Reading mutations in a minibinder against a tetratricopeptide repeat protein

The target is a tetratricopeptide repeat protein from Gammaproteobacteria, possibly one domain of a longer chain. Its site is a largely hydrophobic helical surface, edged with charged residues and flanked by an aromatic loop and the C-terminal tail.

Target sequence: ELYLRGAGVKRDLREAFHWMGLAARNGDVPAMLKVGVLHLMGVSGRVDLPRAKEWLYQAARQGNQLALKVLQELELAQEGSSTFDFNWQPLLGE

Starting 72-residue binder: ERERERERERERRERMERKGRRVRRRIRRALRRGKITRREARFLRLVFDDFMDMIRGDANSPALSDYFLSLP

Folding the sequences together gives this model.
Amino acid sequence: ELYLRGAGVKRDLREAFHWMGLAARNGDVPAMLKVGVLHLMGVSGRVDLPRAKEWLYQAARQGNQLALKVLQELELAQEGSSTFDFNWQPLLGE
Amino acid sequence: ERERERERERERRERMERKGRRVRRRIRRALRRGKITRREARFLRLVFDDFMDMIRGDANSPALSDYFLSLP
């Protein structure tokens, strides 16, 4: 089935995400940032803002400046908009 | 053979960068059309730039770059 043709890519991505998540749980701060960003991008199928924030907060608490910057910019974007849509799909696939 | 392999890698990298420029243009267009605010555009660009750096730096894990290239 054509819909299932992408299943291998999705499975490979899910496995990479799993390994990054394991590294993050073991204290790898760059992995915390990566997992956070991937949740913002909706790589798992949808944007998971609560989980992204959780990982980004952990990275920022450990001194990761990019994670802190991302969180600061997210807060400003949310404060300034009632219509902000975190769905990347229209922008990636226009 | 080594020249061919280098050329294929160069082409893949160029394709990735072209798609990345397309996404950045779409963000600018959305801002111009009023679909997103200036702060939202800034946030999206920051996150996307970080994503692109992530896939550029992952020489031995093509899962992310394959995902990105597979998007429409």
């Amino acid at each position: 089935e054509l819909y299932l043709r992408g299943a291998g890519v999705k499975r490979d991505l899910r496995e990479a995400f799993h390994w990054m998540g394991l590294a993050a749980r073991n204290g790898d701060v760059p992995a915390m940032l990566k997992v956070g960003v991937l949740h913002l991008m909706g790589v798992s199928g949808r944007v998971d803002l609560p989980r992204a924030k959780e990982w980004l907060y952990q990275a920022a608490r450990q001194g990761n400046q990019l994670a802190l910057k991302v969180l600061q910019e997210l807060e400003l974007a949310q404060e300034g908009s009632s219509t902000f849509d975190f769905n990347w799909q229209p922008l990636l696939g226009e | 053979e080594r020249e061919r392999e280098r050329e294929r890698e160069r082409e893949r990298r160029e394709r990735m960068e072209r798609k990345g420029r397309r996404v950045r243009r779409r963000i600018r267009r959305a801002l111009r059309r009023g679909k997103i605010t200036r702060r939202e555009a800034r946030f999206l660009r920051l996150v996307f730039d970080d994503f692109m750096d992530m896939i550029r730096g992952d020489a031995n894990s093509p899962a992310l770059s394959d995902y990105f290239l597979s998007l429409p």

The binder has three helices and lays the second across the site. Every structure and binding outcome here is computed, and nothing has been measured. Each mutant is made from the running best and compared with it.

Problem. Binder Ala30, in the first helix, only grazes target Leu91. What does A30R do?

Solution. The mutant is predicted to bind much worse and is set aside. No reliable complex emerges, and the slight contact of the alanine does not explain why.

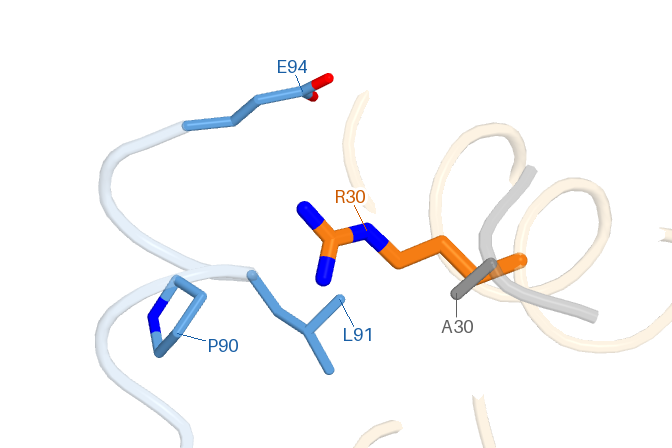
A30R overlaid on the earlier pose near target Pro90, Leu91 and Glu94, with the old side chain gray, the new one orange and target residues blue. Dashes in these pictures mark polar contacts in a single prediction; the description keeps to bonds found in a majority of the models.

Problem. In the second helix, binder Arg42 forms a salt bridge with target Glu73, Leu44 rests on Phe84 and Trp88, Phe51 on Leu38 and Met41, and Met54 on Lys34, Val37 and Leu38. How do R42L, L44K, F51V and M54W fare together?

Solution. They are predicted to be very damaging, leaving no dependable pose. Shrinking Phe51 may open a gap and tryptophan may crowd position 54, but no single mutation can be blamed.

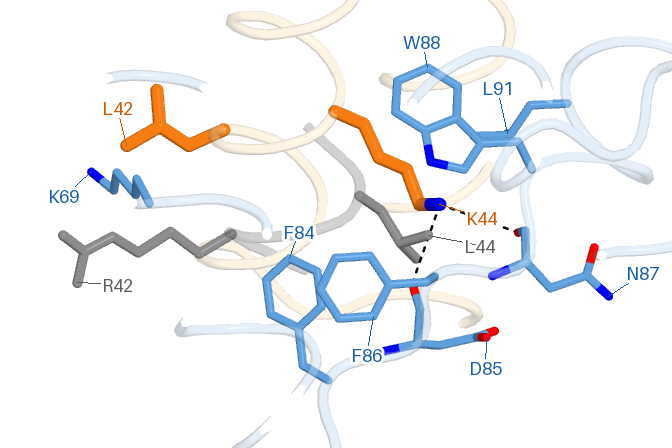
L44K and R42L with target Lys69, Phe84 through Trp88, and Leu91.

Problem. Binder Phe48, in the second helix, leans on target Trp88. What follows from F48M?

Solution. It is predicted to be tolerated, without a gain, so phenylalanine stays. The methionine meets target Met41 instead, and binder Tyr67 gains a hydrogen bond to that residue's backbone. One hydrophobic contact seems to substitute for another.

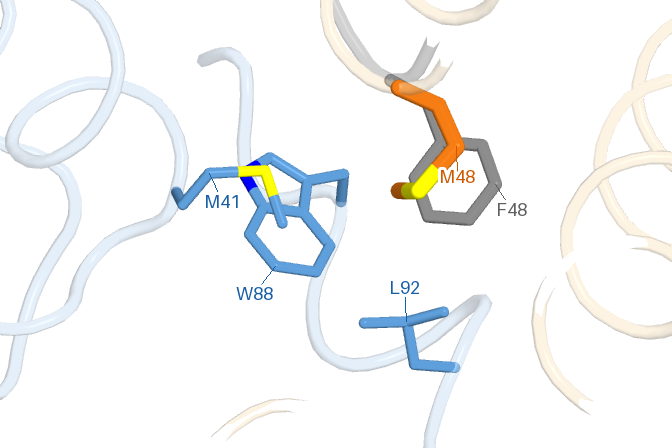
F48M with target Met41, Trp88 and Leu92.

Problem. Binder Val23 touches target Leu92, while Phe43 sits among Leu40, Glu73, Leu74, Phe84 and Phe86. Binder Leu46 lies against target Lys69, Val70 and Glu73, and Val47 against Leu40, Met41 and Trp88. What about V23I, F43L, L46M and V47E?

Solution. Predicted binding is far worse, and the binder cannot be placed with confidence. Burying a carboxylate at 47 and losing the ring at 43 are plausible causes, though neither is tested alone.

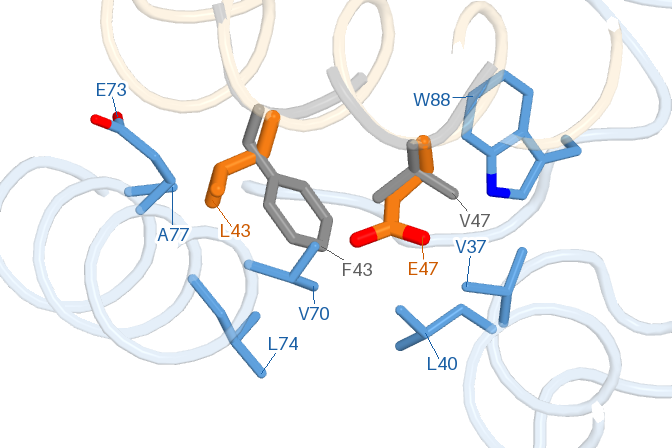
F43L and V47E overlaid on the earlier pose, with target Val37, Leu40, Val70, Leu74 and Trp88.

Problem. The binder's last residue, Pro72, rests against target Gly93. How does P72Q compare?

Solution. This mutant is predicted to bind better and becomes the running best. The glutamine only brushes target Gly93 and Glu94, and binder Arg26 loses its hydrogen bond to the Leu92 backbone. A more flexible terminus might help, but the contacts do not account for the gain.

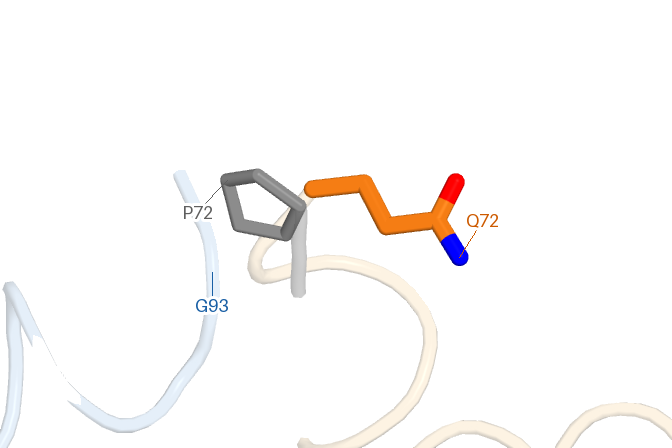
P72Q beside target Gly93.

Problem. Binder Phe43 now touches target Leu40, Glu73, Leu74, Ala77 and Phe84, and Leu44 touches Phe86 and Trp88. Binder Phe51 covers target Leu38 and Met41, while Phe68, in the third helix, skims Leu92. What comes of F43E, L44V, F51V and F68K?

Solution. The set is predicted to be severely damaging, with no credible docking. It strips away much hydrophobic surface and puts an acid near target Glu73, which probably costs both packing and charge complementarity. The individual shares are unknown.

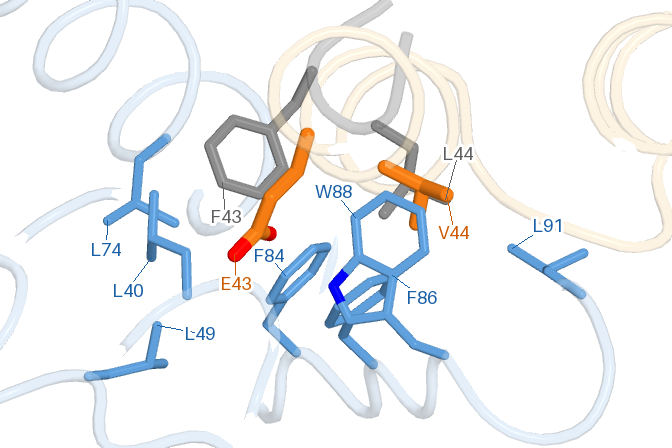
F43E and L44V overlaid on the earlier pose, with target Leu40, Leu74, Phe84, Phe86 and Trp88.

Problem. With Gln72 in place, binder Ala30 has no consistent contact with the target. What does A30R do here?

Solution. It is predicted to be advantageous and is carried forward. Arg30 just reaches target Pro90 and Leu91, while binder Phe48 picks up Leu92 and Gln72 forms a backbone hydrogen bond with Glu94. The target's tail may be held more snugly, yet this hardly explains the reversal from the first mutant. A prediction on one background need not hold on another.

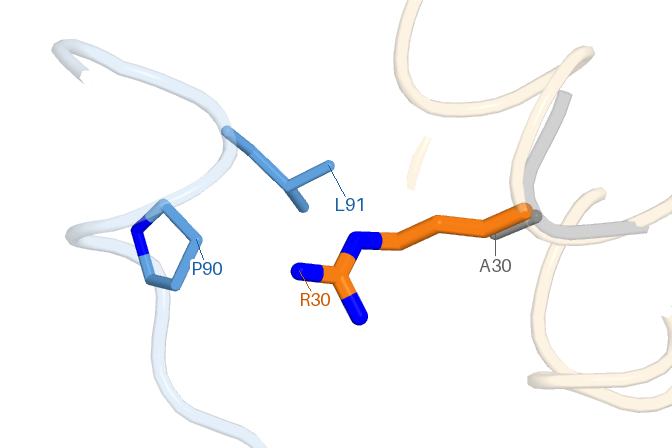
A30R with target Pro90 and Leu91.

Problem. Along the second helix, binder Arg39 touches target Leu76 and Ala77, and Glu40 touches Phe84. Binder Leu46 meets target Lys69, Val70 and Glu73, and Phe48 meets Trp88 and Leu92. What is the effect of R39K, E40R, L46K and F48R?

Solution. The mutant is predicted to bind far worse, and no trustworthy pose remains. Positive charges replace hydrophobic side chains at 46 and 48, the former beside target Lys69. That is a likely burden, although the mutations cannot be separated.

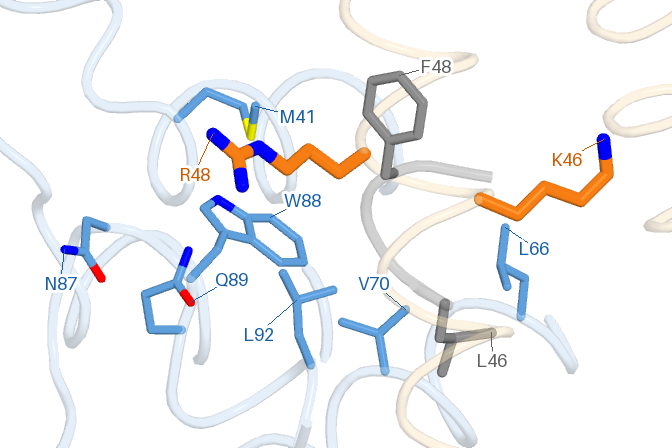
F48R and L46K with target Met41, Leu66, Val70, Trp88 and Leu92.

Problem. Binder Ile27 contacts target Leu91, and Arg42 contacts Glu73. In the third helix, binder Asp66 grazes target Val9, and Tyr67 lies on Leu13 and Val43. Where do I27L, R42K, D66Y and Y67E lead?

Solution. Together they are predicted to be highly damaging, and the placement becomes uncertain. Trading the ring at 67 for a charge next to hydrophobic residues is a reasonable suspect, but the other mutations may contribute.

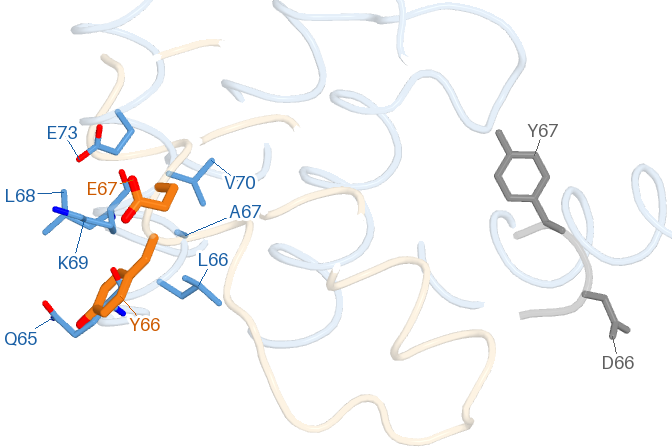
Y67E and D66Y overlaid on the earlier pose, with target Gln65 through Val70, and Glu73.

Problem. Binder Asp50, in the second helix, sits against target Leu66. What happens with D50I?

Solution. The mutant is predicted to bind better and takes over as the running best. Isoleucine keeps target Leu66 and adds Leu33 and Val37. This patch offers a carboxylate little in return for shedding its water, so a hydrophobic side chain probably suits it better.

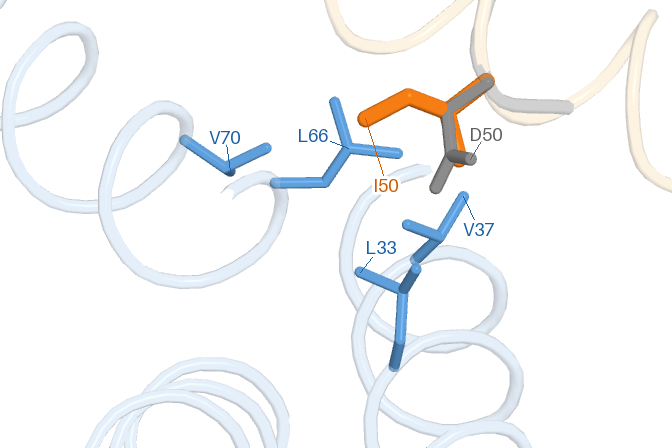
D50I with target Leu33, Val37, Leu66 and Val70.

Problem. Binder Leu44 rests on target Trp88. How does L44R fare?

Solution. It is predicted to be tolerated, with no advantage, and is not kept. Arginine lies along target Trp88 and Leu91 and hydrogen bonds to the Asp85 backbone, while binder Ile50 loses Val37. Its long stem can apparently stand in for leucine while its charged tip finds a polar partner.

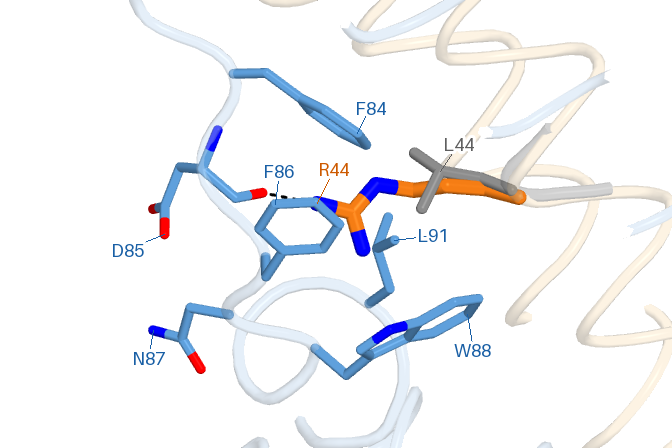
L44R with target Phe84 through Trp88, and Leu91.

Problem. Binder Asn60, in the loop before the third helix, makes no lasting target contact. What does N60H do?

Solution. Predicted binding is about the same, so asparagine stays. Histidine makes no lasting contact either, as expected for a position away from the interface.

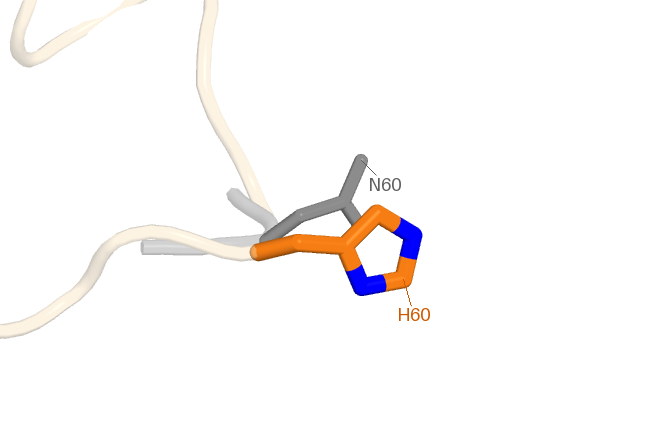
N60H, with no target residue near enough to draw.

Problem. Binder Glu40 lies against target Phe84. What follows from E40Q?

Solution. The mutation is predicted to be neutral and is left behind. Glutamine keeps target Phe84, touches Ala77, and hydrogen bonds to Ser81 and the Ala77 backbone. Binder Arg26 meanwhile loses a bond to the target's Gly93 backbone, so gains and losses may cancel.

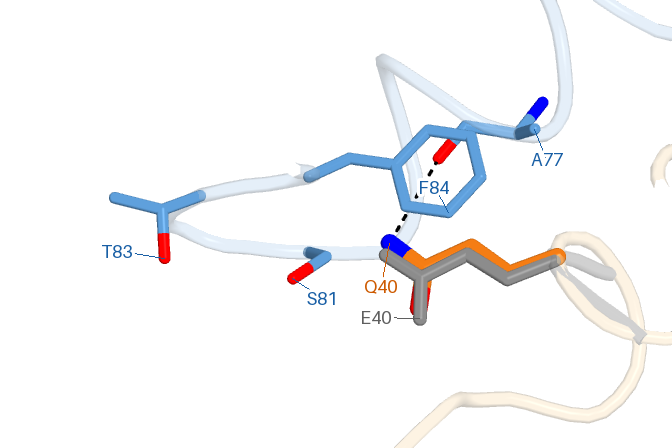
E40Q with target Ala77, Ser81, Thr83 and Phe84.

Problem. Binder Glu40 touches target Phe84, Phe43 sits among Leu40, Glu73, Leu74, Phe84 and Phe86, and Leu44 touches Trp88. Binder Asp66 lies near the like charge of target Asp12. What do E40Q, F43Y, L44R and D66N do together?

Solution. The combination is predicted to bind better, and all four mutations enter the running best. Gln40 hydrogen bonds to the target's Ala77 backbone, and Tyr43 exchanges Leu40 for Ala77. Arg44 lies against target Phe84, Phe86, Trp88 and Leu91 and bonds to the backbone of Asp85, Phe86 and Asn87. Asn66 removes the like-charge pairing, and binder Ile36 reaches target Phe84, though some contacts with the tail are lost.

A firmer hold on the aromatic loop and less repulsion could both matter. Since E40Q and L44R are each neutral alone, the gain may come from the other mutations or from cooperation among them.

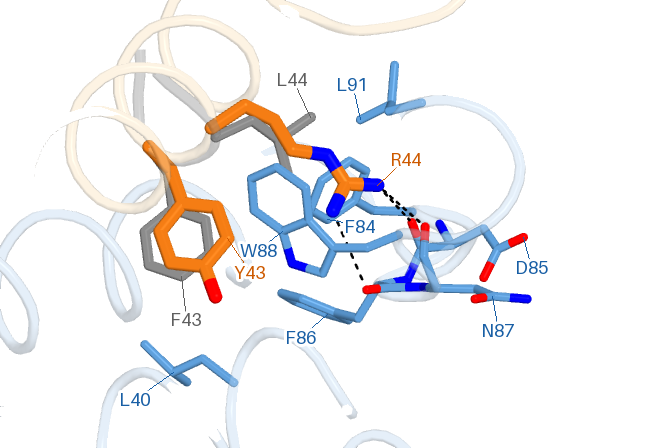
F43Y and L44R with target Leu40, Phe84 through Trp88, and Leu91.

Problem. Binder Arg39 leans on target Leu76. What is the effect of R39A?

Solution. It is predicted to be tolerated but no better, and arginine is retained. Alanine still touches target Leu76, suggesting that the long charged side chain adds little here.

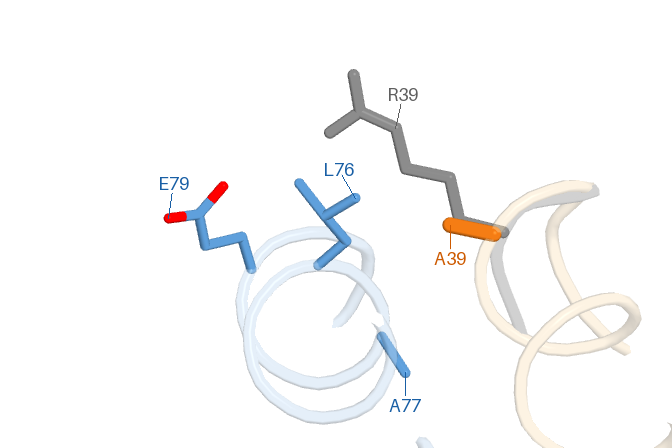
R39A with target Leu76, Ala77 and Glu79.

Problem. Binder Asn60 still has no regular partner on the target. How does N60H compare on this background?

Solution. Again the prediction is essentially unchanged, and the mutation is dropped. Histidine stays clear of the target, so it probably has little to offer, although binder Phe48 regains target Leu92.

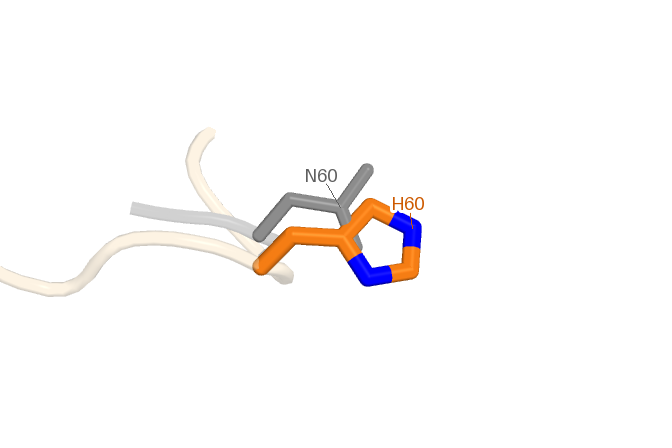
N60H, with no target residue within drawing range.

Problem. Binder Arg42 forms a salt bridge with target Glu73. What happens with the charge reversal R42E?

Solution. It is predicted to be tolerated, and the running best stands. The salt bridge disappears and glutamate scarcely touches target Glu73. Perhaps the pair is exposed enough for water to screen both attraction and repulsion.

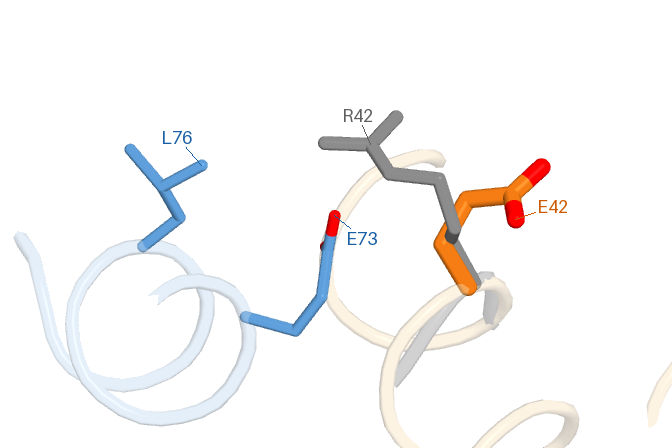
R42E with target Glu73 and Leu76.

Problem. Binder Ile50 contacts target Val37 and Leu66. What about I50M?

Solution. The mutant is predicted to bind about as well, so isoleucine remains. Methionine keeps target Val37 and trades Leu66 for Leu33 and Val70. Hydrophobic character seems to count for more here than exact shape.

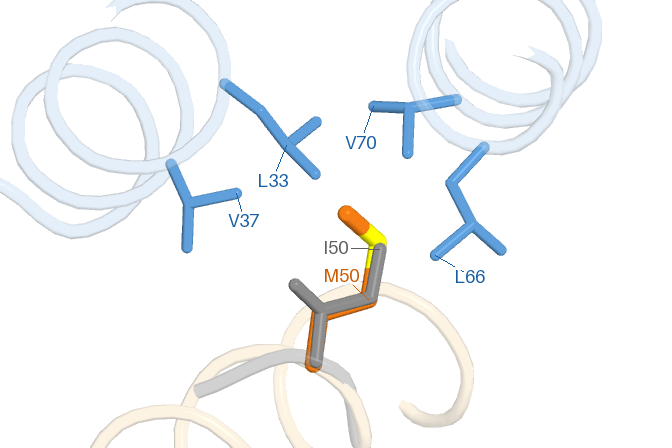
I50M with target Leu33, Val37, Leu66 and Val70.

Problem. Binder Phe51 covers target Leu38 and Met41. How does F51W fare?

Solution. It is predicted to be tolerated without improvement and is not adopted. Tryptophan keeps both partners and reaches target Val43, but binder Leu64 loses Leu38. There seems to be room for the larger ring, with no net return.

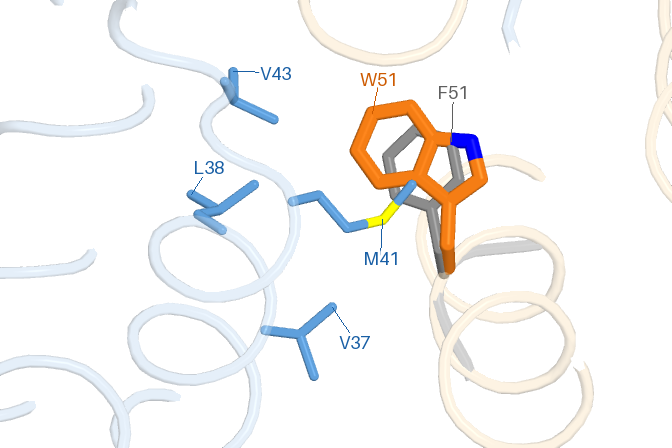
F51W with target Val37, Leu38, Met41 and Val43.

The best design overall carries A30R, E40Q, F43Y, L44R, D50I, D66N and P72Q. It is predicted to bind far better than the start, with a confidently modelled interface.

Final sequence: ERERERERERERRERMERKGRRVRRRIRRRLRRGKITRRQARYRRLVFDIFMDMIRGDANSPALSNYFLSLQ

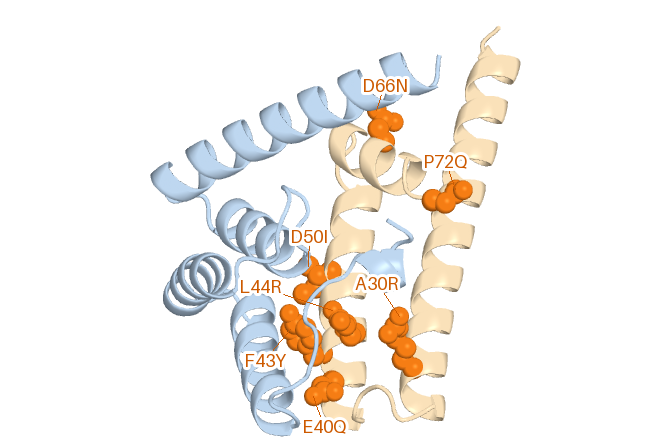
The final complex, with the target pale blue, the binder pale orange and the side chains that differ from the start as orange spheres.

What does this target want? The predictions favor a hydrophobic face on the binder's second helix: an aromatic ring at 43 by target Leu74, Phe84 and Phe86, aliphatic residues at 46 and 47, phenylalanine or methionine at 48, phenylalanine or tryptophan at 51, and methionine at 54. The clearest single lesson is binder position 50, where isoleucine or methionine suits the patch around target Val37 and aspartate does less well.

Around this core, the favored design uses Gln40 and Arg44 to bond with the target's backbone in and near the aromatic loop, along with Tyr43 and a neutral Asn66, a benefit seen only as a group. Binder Val23, Arg26 and Ile27 hold the target's tail, and Tyr67 covers target Leu13 and Val43. Gln72 is favored, and Arg30 only in its company, for unclear reasons. Binder positions 39, 42 and 60 appear permissive.

The predictions argue against charges at binder positions 43, 46, 47, 48 and 67, and against shrinking the rings at 43 and 51. Those warnings come from mutants with several mutations, so they are firmer as a pattern than at any one position.